# Design review of a minibinder against a DUF2914 protein

The starting design was a 94-residue, largely helical minibinder against a bacterial DUF2914 domain-containing protein. Its first two helices lay across the target's strands, while a strand near its C-terminus paired with one of them.

Target sequence: MCESITGYEPKYISVAFSIRAVKISCYTSFDDVSDTTFVEHKWYRRDELVTVKRLTLKPPKWSTYSSVQLREDDKGPWRVEVWDARNQMIKTLRFSVTD

Starting binder sequence: SEAAEFLANIMDALEALQEEDPEAANKFLQMLFQILEEYRENPGDPKARKKLRALAKEIEKKHGKKLSDATDEEIQEAMDMMVKYGIFAKLNSS

Predicted starting complex, target first:
């Protein structure tokens, strides 16, 4: 940690903006949607399921997204699995969180 | 930062619209993806920034959240953040 103590700014304001600014979003755009259906974005952190977001799709094209707020203990490999309404995984998107 | 607040406000408005007017939310999201794709291919392009400002105005009209007072610099930084923290996929669904 730096020993500098010169700032006028309260550290709480800086932390609040950092938390807000660090949101990872998974954007999926679907062509050729035949009938109203859904997909799920399953977010995994270090191979453990963190959250599942069910997202409605409507014909003929539909774009949707989900997000997670990143926190200090969220380092390591992540993935988002995209699953259709027939419970088949149609895509895996991977990223890593580092310092 | 002010750019982070602009970005958060857009995403919050889109989340609210997904409940209130999902057709509008979907259209705005498709427009946003197209703008960001263009920006990734030509960073610093003022056309992408102008398109995002126009999109923000349309979202504000539909949702009522104030988005139109962002500076060009804030919009530019927000686009950089969206590309950095966004994961994009185009998929076919049946």
């Amino acid at each position: 940690m730096c020993e500098s103590i010169t700032g006028y700014e309260p550290k709480y304001i800086s932390v609040a903006f950092s938390i807000r600014a660090v949101k990872i979003s998974c954007y999926t755009s679907f062509d050729d949607v035949s009938d109203t259906t859904f997909v799920e974005h399953k977010w995994y952190r270090r191979d453990e399921l963190v959250t599942v977001k069910r997202l409605t799709l409507k014909p003929p094209k539909w774009s949707t997204y989900s997000s997670v707020q990143l926190r200090e203990d969220d380092k390591g490999p992540w993935r988002v699995e995209v699953w259709d309404a027939r419970n088949q995984m149609i895509k895996t998107l991977r990223f890593s969180v580092t310092d | 930062s002010e750019a982070a607040e602009f970005l958060a406000n857009i995403m919050d408005a889109l989340e609210a619209l997904q409940e209130e007017d999902p057709e509008a939310a979907n259209k705005f999201l498709q427009m946003l993806f197209q703008i960001l794709e263009e920006y990734r291919e030509n960073p610093g392009d003022p056309k992408a920034r102008k398109k995002l400002r126009a999109l923000a105005k349309e979202i504000e009209k539909k949702h009522g959240k104030k988005l139109s007072d962002a500076t060009d610099e804030e919009i530019q930084e927000a686009m950089d953040m969206m590309v950095k923290y966004g994961i994009f996929a185009k998929l076919n669904s049946s």

On the binder's first helix, Met11, Leu14 and Gln18 gathered around target Tyr65. Its second helix covered target Trp62, Ser63 and Tyr27. On its strand, Ile87, Ala89 and Leu91 made backbone hydrogen bonds along the target from Ser25 to Asp31.

Every binding outcome here is a prediction drawn from a modelled structure, and neither was measured. Each round edited the best design so far, called the baseline.

## Round 1: position 33

The binder was changed from phenylalanine 33 to methionine, and a large gain in predicted binding followed. On the second helix, Phe33 had touched target Tyr27, Ser29 and Ser63. Methionine kept the first two, while binder Ser93 gained a hydrogen bond to the backbone of target Asp32. A flexible chain may have fitted this surface better than a rigid ring. The variant became the baseline.

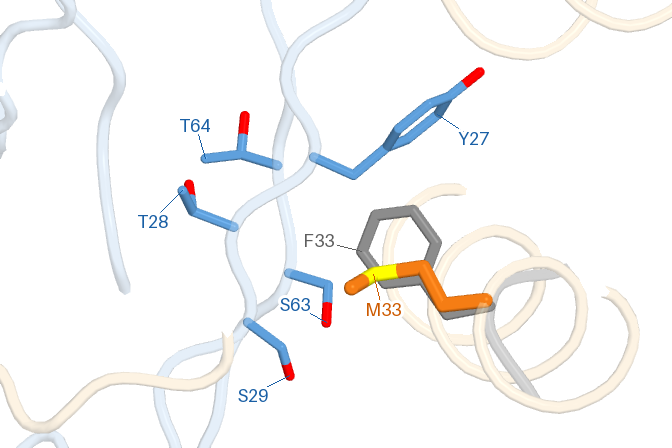
Phenylalanine 33 (gray) to methionine (orange), with target residues including Tyr27, Ser29 and Ser63 in blue. Only one of the repeated predictions is pictured each time, with dashes for its possible hydrogen bonds; only those that persist from model to model count as bonds in the text.

## Round 2: positions 85 and 90

Together, tyrosine 85 to methionine and lysine 90 to histidine lowered predicted affinity. Met85, just before the binder's strand, kept the backbone bond to target Ser25 but lost the ring's contacts with Val22 and Ile24. His90 met target Ser29 more fully than lysine had. Elsewhere, binder Met11 lost its hydrogen bond to target Tyr65. Reduced hydrophobic contact was a plausible cause, but the edits were not separated. Both were dropped.

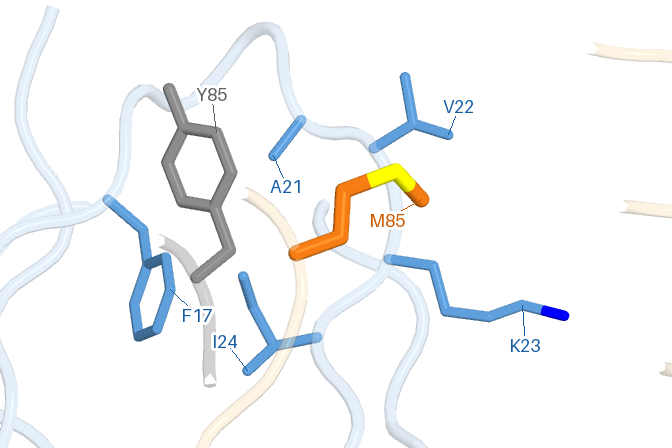
Tyrosine 85 to methionine, with target Phe17, Val22 and Ile24.

## Round 3: position 18

In the glutamine 18 to methionine variant, the modelled interaction was roughly preserved. Gln18 had rested against target Tyr65, whereas methionine only grazed Thr64. That first-helix contact apparently contributed little at this stage, and the baseline kept glutamine.

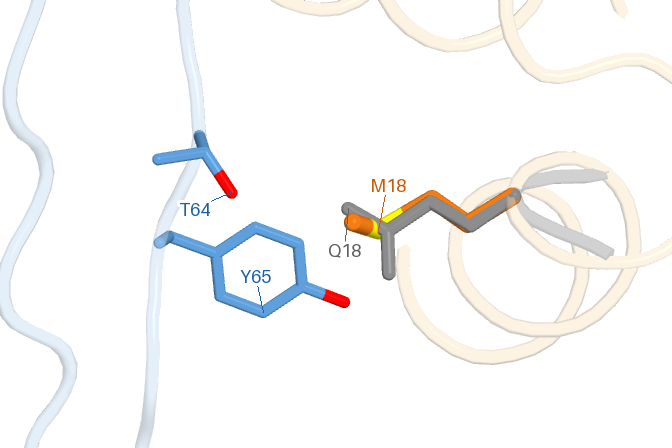
Glutamine 18 to methionine near target Thr64 and Tyr65, with the old binder overlaid on the new pose.

## Round 4: positions 85 and 86

Carrying tyrosine 85 to tryptophan and glycine 86 to alanine, the binder was predicted to bind far worse than the baseline. The larger ring exchanged target Val22 and Ile24 for Phe17 and Ala21, keeping the backbone bond to Ser25. Binder Ala86 pressed against target Tyr27, which glycine had only brushed. Either increase in bulk could have disturbed the fit, and neither was kept.

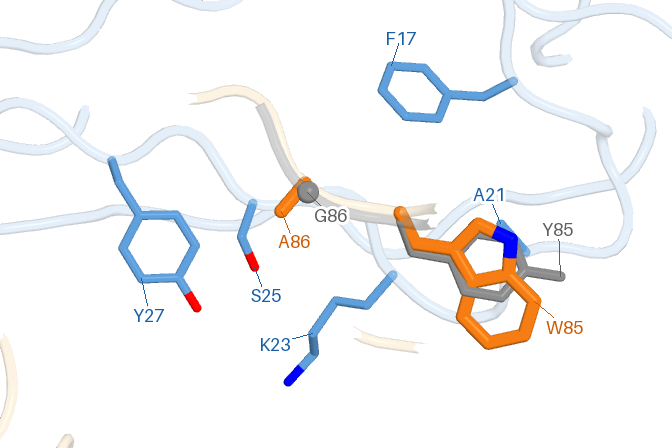
Tyrosine 85 to tryptophan and glycine 86 to alanine near target Phe17, Ala21 and Tyr27, with the old binder overlaid on the new pose.

## Round 5: position 86

The binder bearing glycine 86 to alanine alone was computed to engage the target far less tightly than the baseline. The added methyl group again met target Tyr27. The start of the binder's strand probably needed glycine's small size or backbone freedom, and the edit was discarded. Because alanine alone caused a large loss, the effect of tryptophan in round 4 remained unknown.

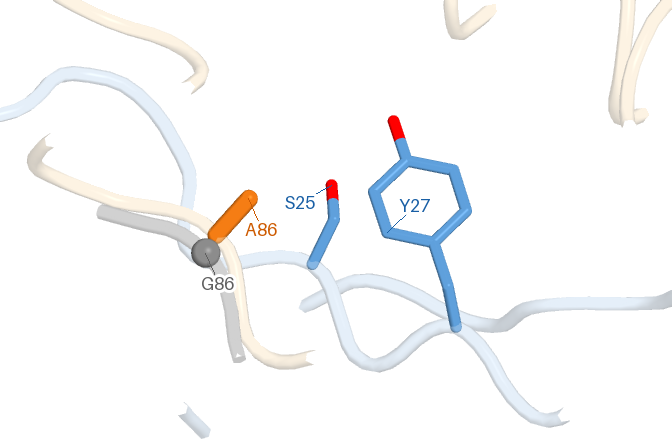
Glycine 86 to alanine near target Ser25 and Tyr27, with the old binder overlaid on the new pose.

## Round 6: position 87

Isoleucine 87 to glycine was expected to lower affinity sharply. This strand residue had nestled among target Ile24, Leu93 and Phe95 while pairing with Ser25 and Tyr27. Glycine lost all of these interactions, only skimming target Ala16 and Tyr27, and the binder shifted. New salt bridges from binder Asp12 and Glu15 to target Lys23 and Lys53 apparently could not replace a hydrophobic anchor. Isoleucine stayed.

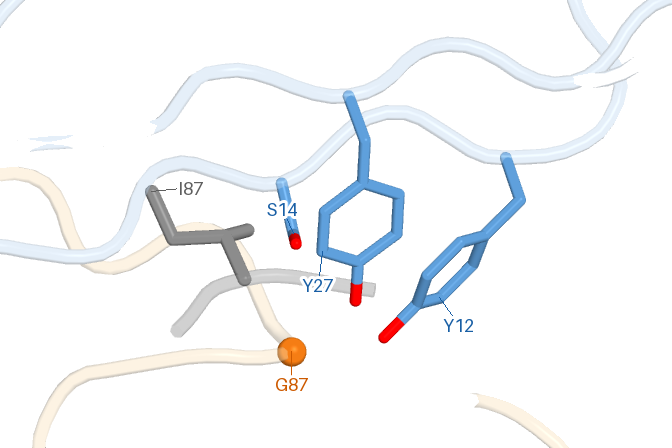
Isoleucine 87 to glycine near target Tyr12, Ser14 and Tyr27, with the old binder overlaid on the new pose.

## Round 7: position 26

The edit was asparagine 26 to glutamine, and a large loss of predicted binding followed. Both amides, on the second helix, touched target Trp62 and hydrogen-bonded to the backbone of Ser63. However, binder Glu23 lost contact with target Trp62, and binder Met11 lost its bond to target Tyr65. Accommodating the extra methylene may have displaced the helices. The edit was dropped.

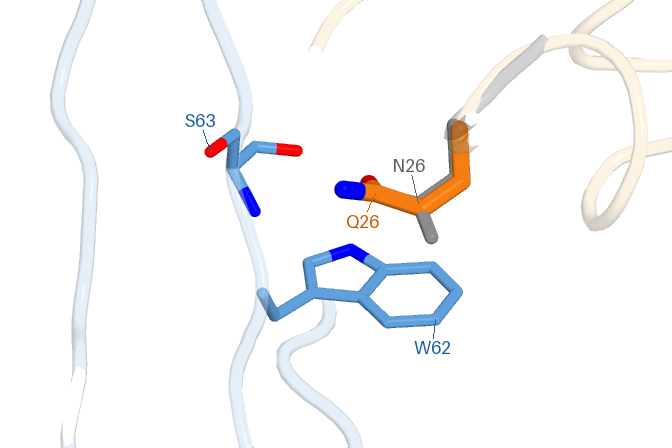
Asparagine 26 to glutamine near target Trp62 and Ser63, with the old binder overlaid on the new pose.

## Round 8: position 85

Tyrosine 85 to glutamate greatly lowered computed affinity. Contacts with target Val22 and Ile24 disappeared, along with the backbone bond to Ser25. The binder settled differently, with glutamate hydrogen-bonded to target Ser18. A charged group was probably a poor match for the nonpolar patch that the ring had covered, and tyrosine was retained.

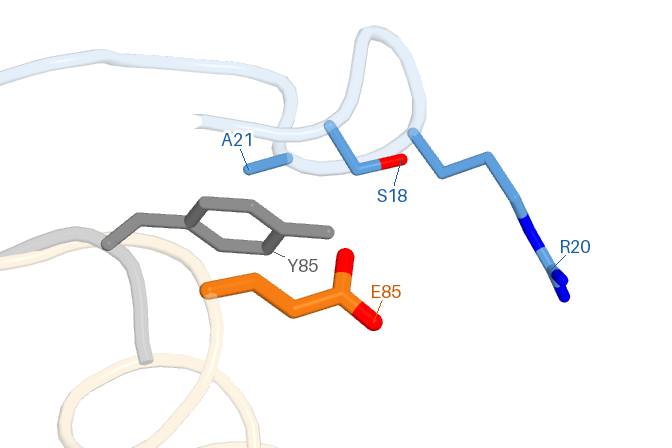
Tyrosine 85 to glutamate near target Ser18, Arg20 and Ala21, with the old binder overlaid on the new pose.

## Round 9: position 92

In the asparagine 92 to tyrosine variant, the predicted interaction was weakened. Asparagine, at the end of the binder's strand, had made only glancing contacts. Tyrosine reached target Ser4 and Asp31, but binder Leu91 lost target Thr28 and binder Ser93 lost its bond to target Asp32. The ring seemed to gain contact at its neighbours' expense, and it was not kept.

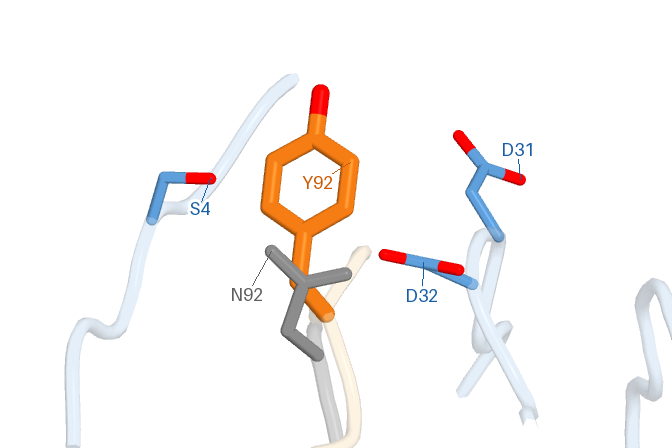
Asparagine 92 to tyrosine near target Ser4, Asp31 and Asp32, with the old binder overlaid on the new pose.

## Round 10: position 11

Carrying methionine 11 to phenylalanine, the binder fell far below the baseline in predicted binding. This first-helix position still touched target Tyr27 and Tyr65, but its backbone hydrogen bond to Tyr65 was gone. A rigid, wholly nonpolar ring may have sat awkwardly between the tyrosines, though the contacts hardly explained so large a loss. The edit was dropped.

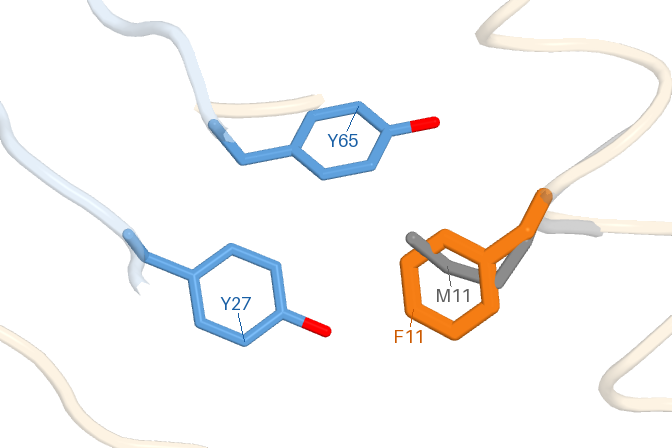
Methionine 11 to phenylalanine near target Tyr27 and Tyr65, with the old binder overlaid on the new pose.

## Round 11: positions 29 and 93

The binder bearing leucine 29 to isoleucine and serine 93 to alanine was predicted to engage the target more tightly than the baseline. On the second helix, Ile29 kept target Ser63, Thr64 and Tyr65 but released Tyr27. In the tail, Ala93 stayed on target Phe30 and traded the Asp32 hydrogen bond for contact with Val33. Binder Gln18 gained a bond to the backbone of target Tyr65, while binder Met11 lost its Tyr65 bond and Tyr27 contact.

Better helix seating or a more hydrophobic tail could each have helped, so neither edit could be credited alone. Both entered the baseline.

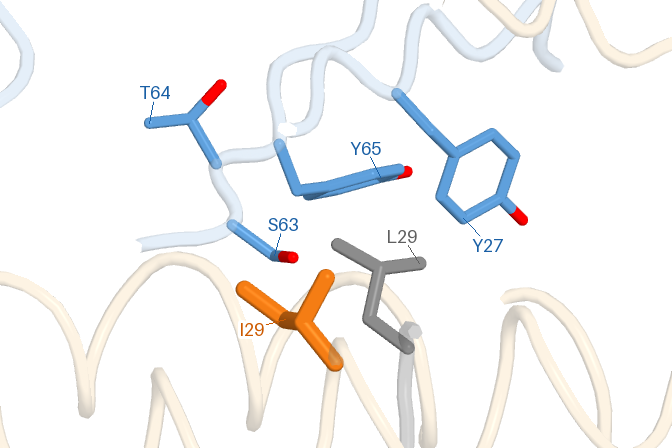
Leucine 29 to isoleucine, with target Tyr27, Ser63, Thr64 and Tyr65.

## Round 12: position 89

Alanine 89 to glutamate was expected to lower affinity. Backbone pairing with target Tyr27 and Ser29 persisted, as did contact with Leu93, so the contacts did not explain the decline. Placing a carboxylate beside that leucine may have carried a desolvation cost. Alanine stayed.

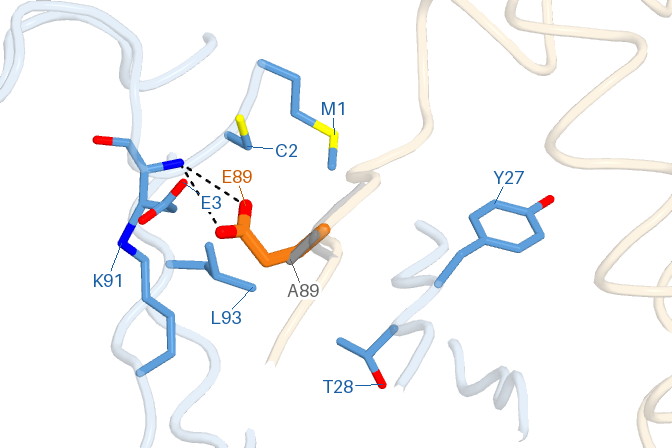
Alanine 89 to glutamate, with target Tyr27, Thr28, Lys91 and Leu93.

## Round 13: position 91

The binder was changed from leucine 91 to isoleucine, with little net effect on predicted binding. Both isomers lay against target Thr28, Phe30, Val82 and Lys91 and kept the strand paired, although some helix contacts rearranged. The site appeared to tolerate either branching pattern, and the baseline kept leucine.

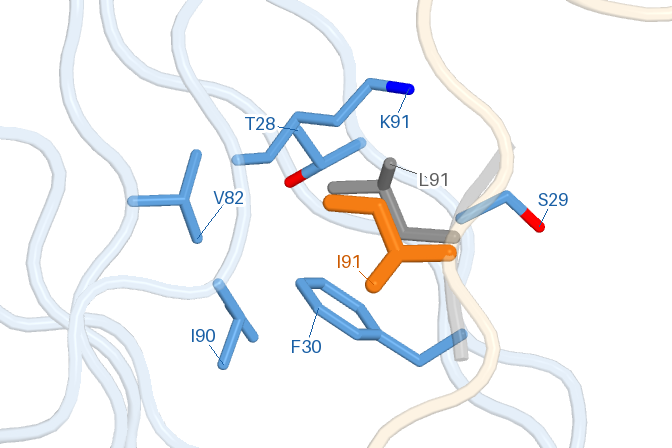
Leucine 91 to isoleucine, with target Thr28, Phe30, Val82 and Lys91.

## Round 14: position 91

Leucine 91 to tyrosine cut predicted affinity steeply. The backbone bonds and contact with target Phe30 survived, but the ring left Thr28, Val82 and Lys91 for Ile5 and Ile90. Binder Ala89 also lost target Leu93. Tyrosine was probably too large or polar for a site that had accepted both aliphatic residues, and it was discarded.

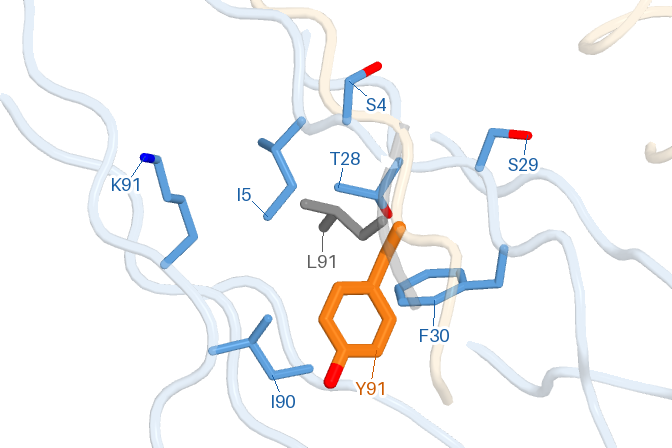
Leucine 91 to tyrosine, with target Ile5, Thr28, Phe30 and Ile90.

## Round 15: position 11

In the methionine 11 to tyrosine variant, the modelled interaction was strengthened. Like methionine in this baseline, tyrosine touched target Tyr65. Binder Leu14 and Pro22 regained contact with target Tyr65 and Trp62, respectively, suggesting better seating of both helices. The edit was carried forward.

Aromatic character alone could not explain this, given phenylalanine's result in round 10. The hydroxyl may have mattered, although it showed no hydrogen bond to the target, or the round 11 edits may have changed what fitted here.

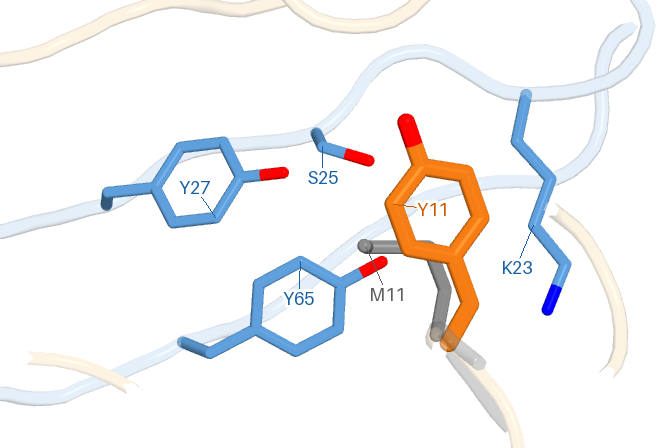
Methionine 11 to tyrosine, with target Lys23, Ser25, Tyr27 and Tyr65.

## Round 16: positions 26 and 90

Carrying asparagine 26 to leucine and lysine 90 to leucine, the binder was severely impaired in predicted binding. It could not be placed reliably on the target, so its new contacts were unknown. Binder Asn26 had touched target Trp62 and bonded to the Ser63 backbone, whereas binder Lys90 had only grazed target Cys2 and Ser29. Leucine's side chain cannot make that bond, a possible cause that the paired edits left unproven. Both were dropped.

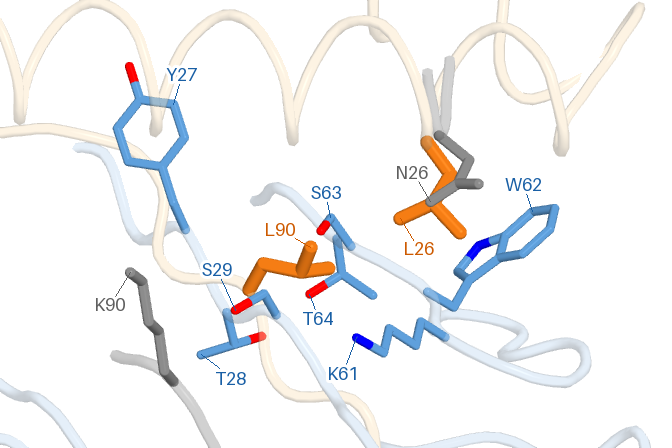
Asparagine 26 to leucine and lysine 90 to leucine near target Ser29, Trp62 and Ser63, with the variant overlaid on the earlier design's pose.

## Round 17: position 40

The binder bearing arginine 40 to asparagine was computed to hold the target less tightly than the baseline. Arginine, late in the second helix, had no consistent target partner, while asparagine reached target Cys2 and Ile5. Binder Tyr11 gained a hydrogen bond to target Tyr27, but binder Leu14 lost target Tyr65. The contacts gave no clear explanation, though asparagine's lower helix propensity may have contributed. Arginine stayed.

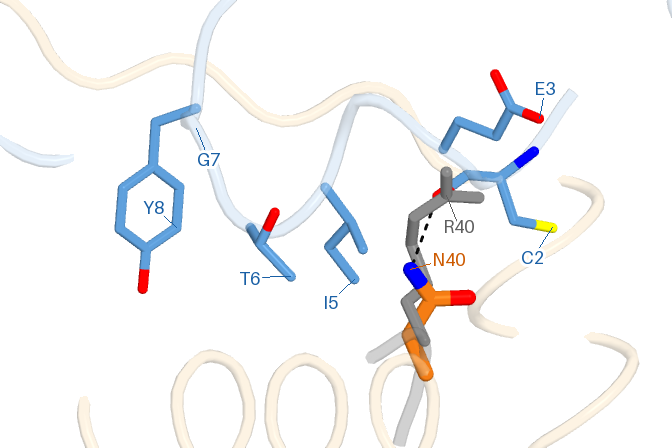
Arginine 40 to asparagine, with target Cys2, Glu3 and Ile5.

## Round 18: position 87

Isoleucine 87 to glycine, repeated on the newer baseline, was expected to lower affinity greatly. Contacts with target Phe17, Ile24, Cys26, Leu93 and Phe95 vanished, and pairing survived with Ser25 but not Tyr27. Binder Tyr85 also lost its bond to target Ser25, and binder Ala89 lost target Leu93. As in round 6, isoleucine seemed to hold the surrounding segment in place, and it was retained.

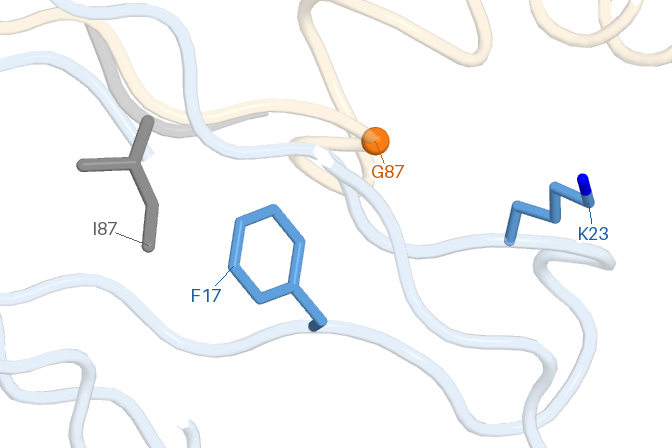
Isoleucine 87 to glycine near target Phe17 and Lys23, with the old binder overlaid on the new pose.

## The final design

The best design came from round 15. It combined phenylalanine 33 to methionine, leucine 29 to isoleucine, serine 93 to alanine and methionine 11 to tyrosine. Its interface was modelled with confidence, and it was predicted to bind far better than the start.

Final binder sequence: SEAAEFLANIYDALEALQEEDPEAANKFIQMLMQILEEYRENPGDPKARKKLRALAKEIEKKHGKKLSDATDEEIQEAMDMMVKYGIFAKLNAS

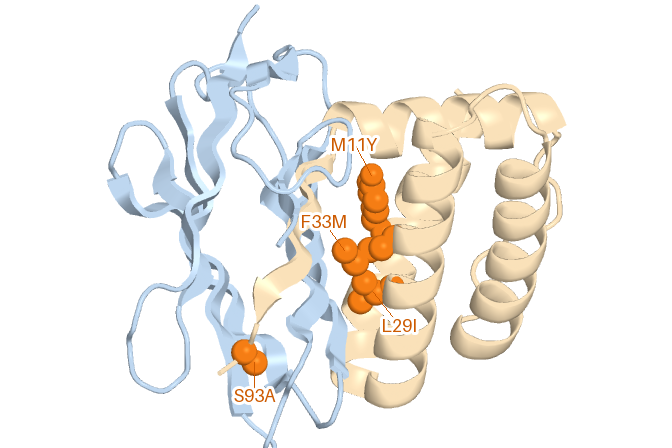
The final complex, with the target in pale blue, the binder in pale orange and side chains that differ from the start as orange spheres.

## What this target wants from a binder

The predictions favored a binder strand paired along target Ser25 to Asp31, with closely fitted nonpolar side chains. Binder Ile87 appeared to anchor it among target Ile24, Leu93 and Phe95. Around that anchor, the preferred residues were tyrosine at 85, glycine at 86, alanine at 89, and leucine or isoleucine at 91.

On the helices, they favored the short amide of Asn26 against the backbone of target Ser63, flexible Met33 over target Tyr27 and Ser29, and Tyr11 beside target Tyr65. Binder Ile29 and Ala93 were supported only as a pair, and position 18 tolerated methionine when tested.

In the binder, the predictions argued against removing the side chain at 87, placing negative charge at 85 or 89, and adding bulk at 26, 86, 91 or 92. Phenylalanine at 11 and asparagine at 40 also fared poorly on the baselines tried. New contacts often accompanied weaker predicted binding, so preserving the strand pairing and the fit of the helices appeared to matter more than reaching additional target residues.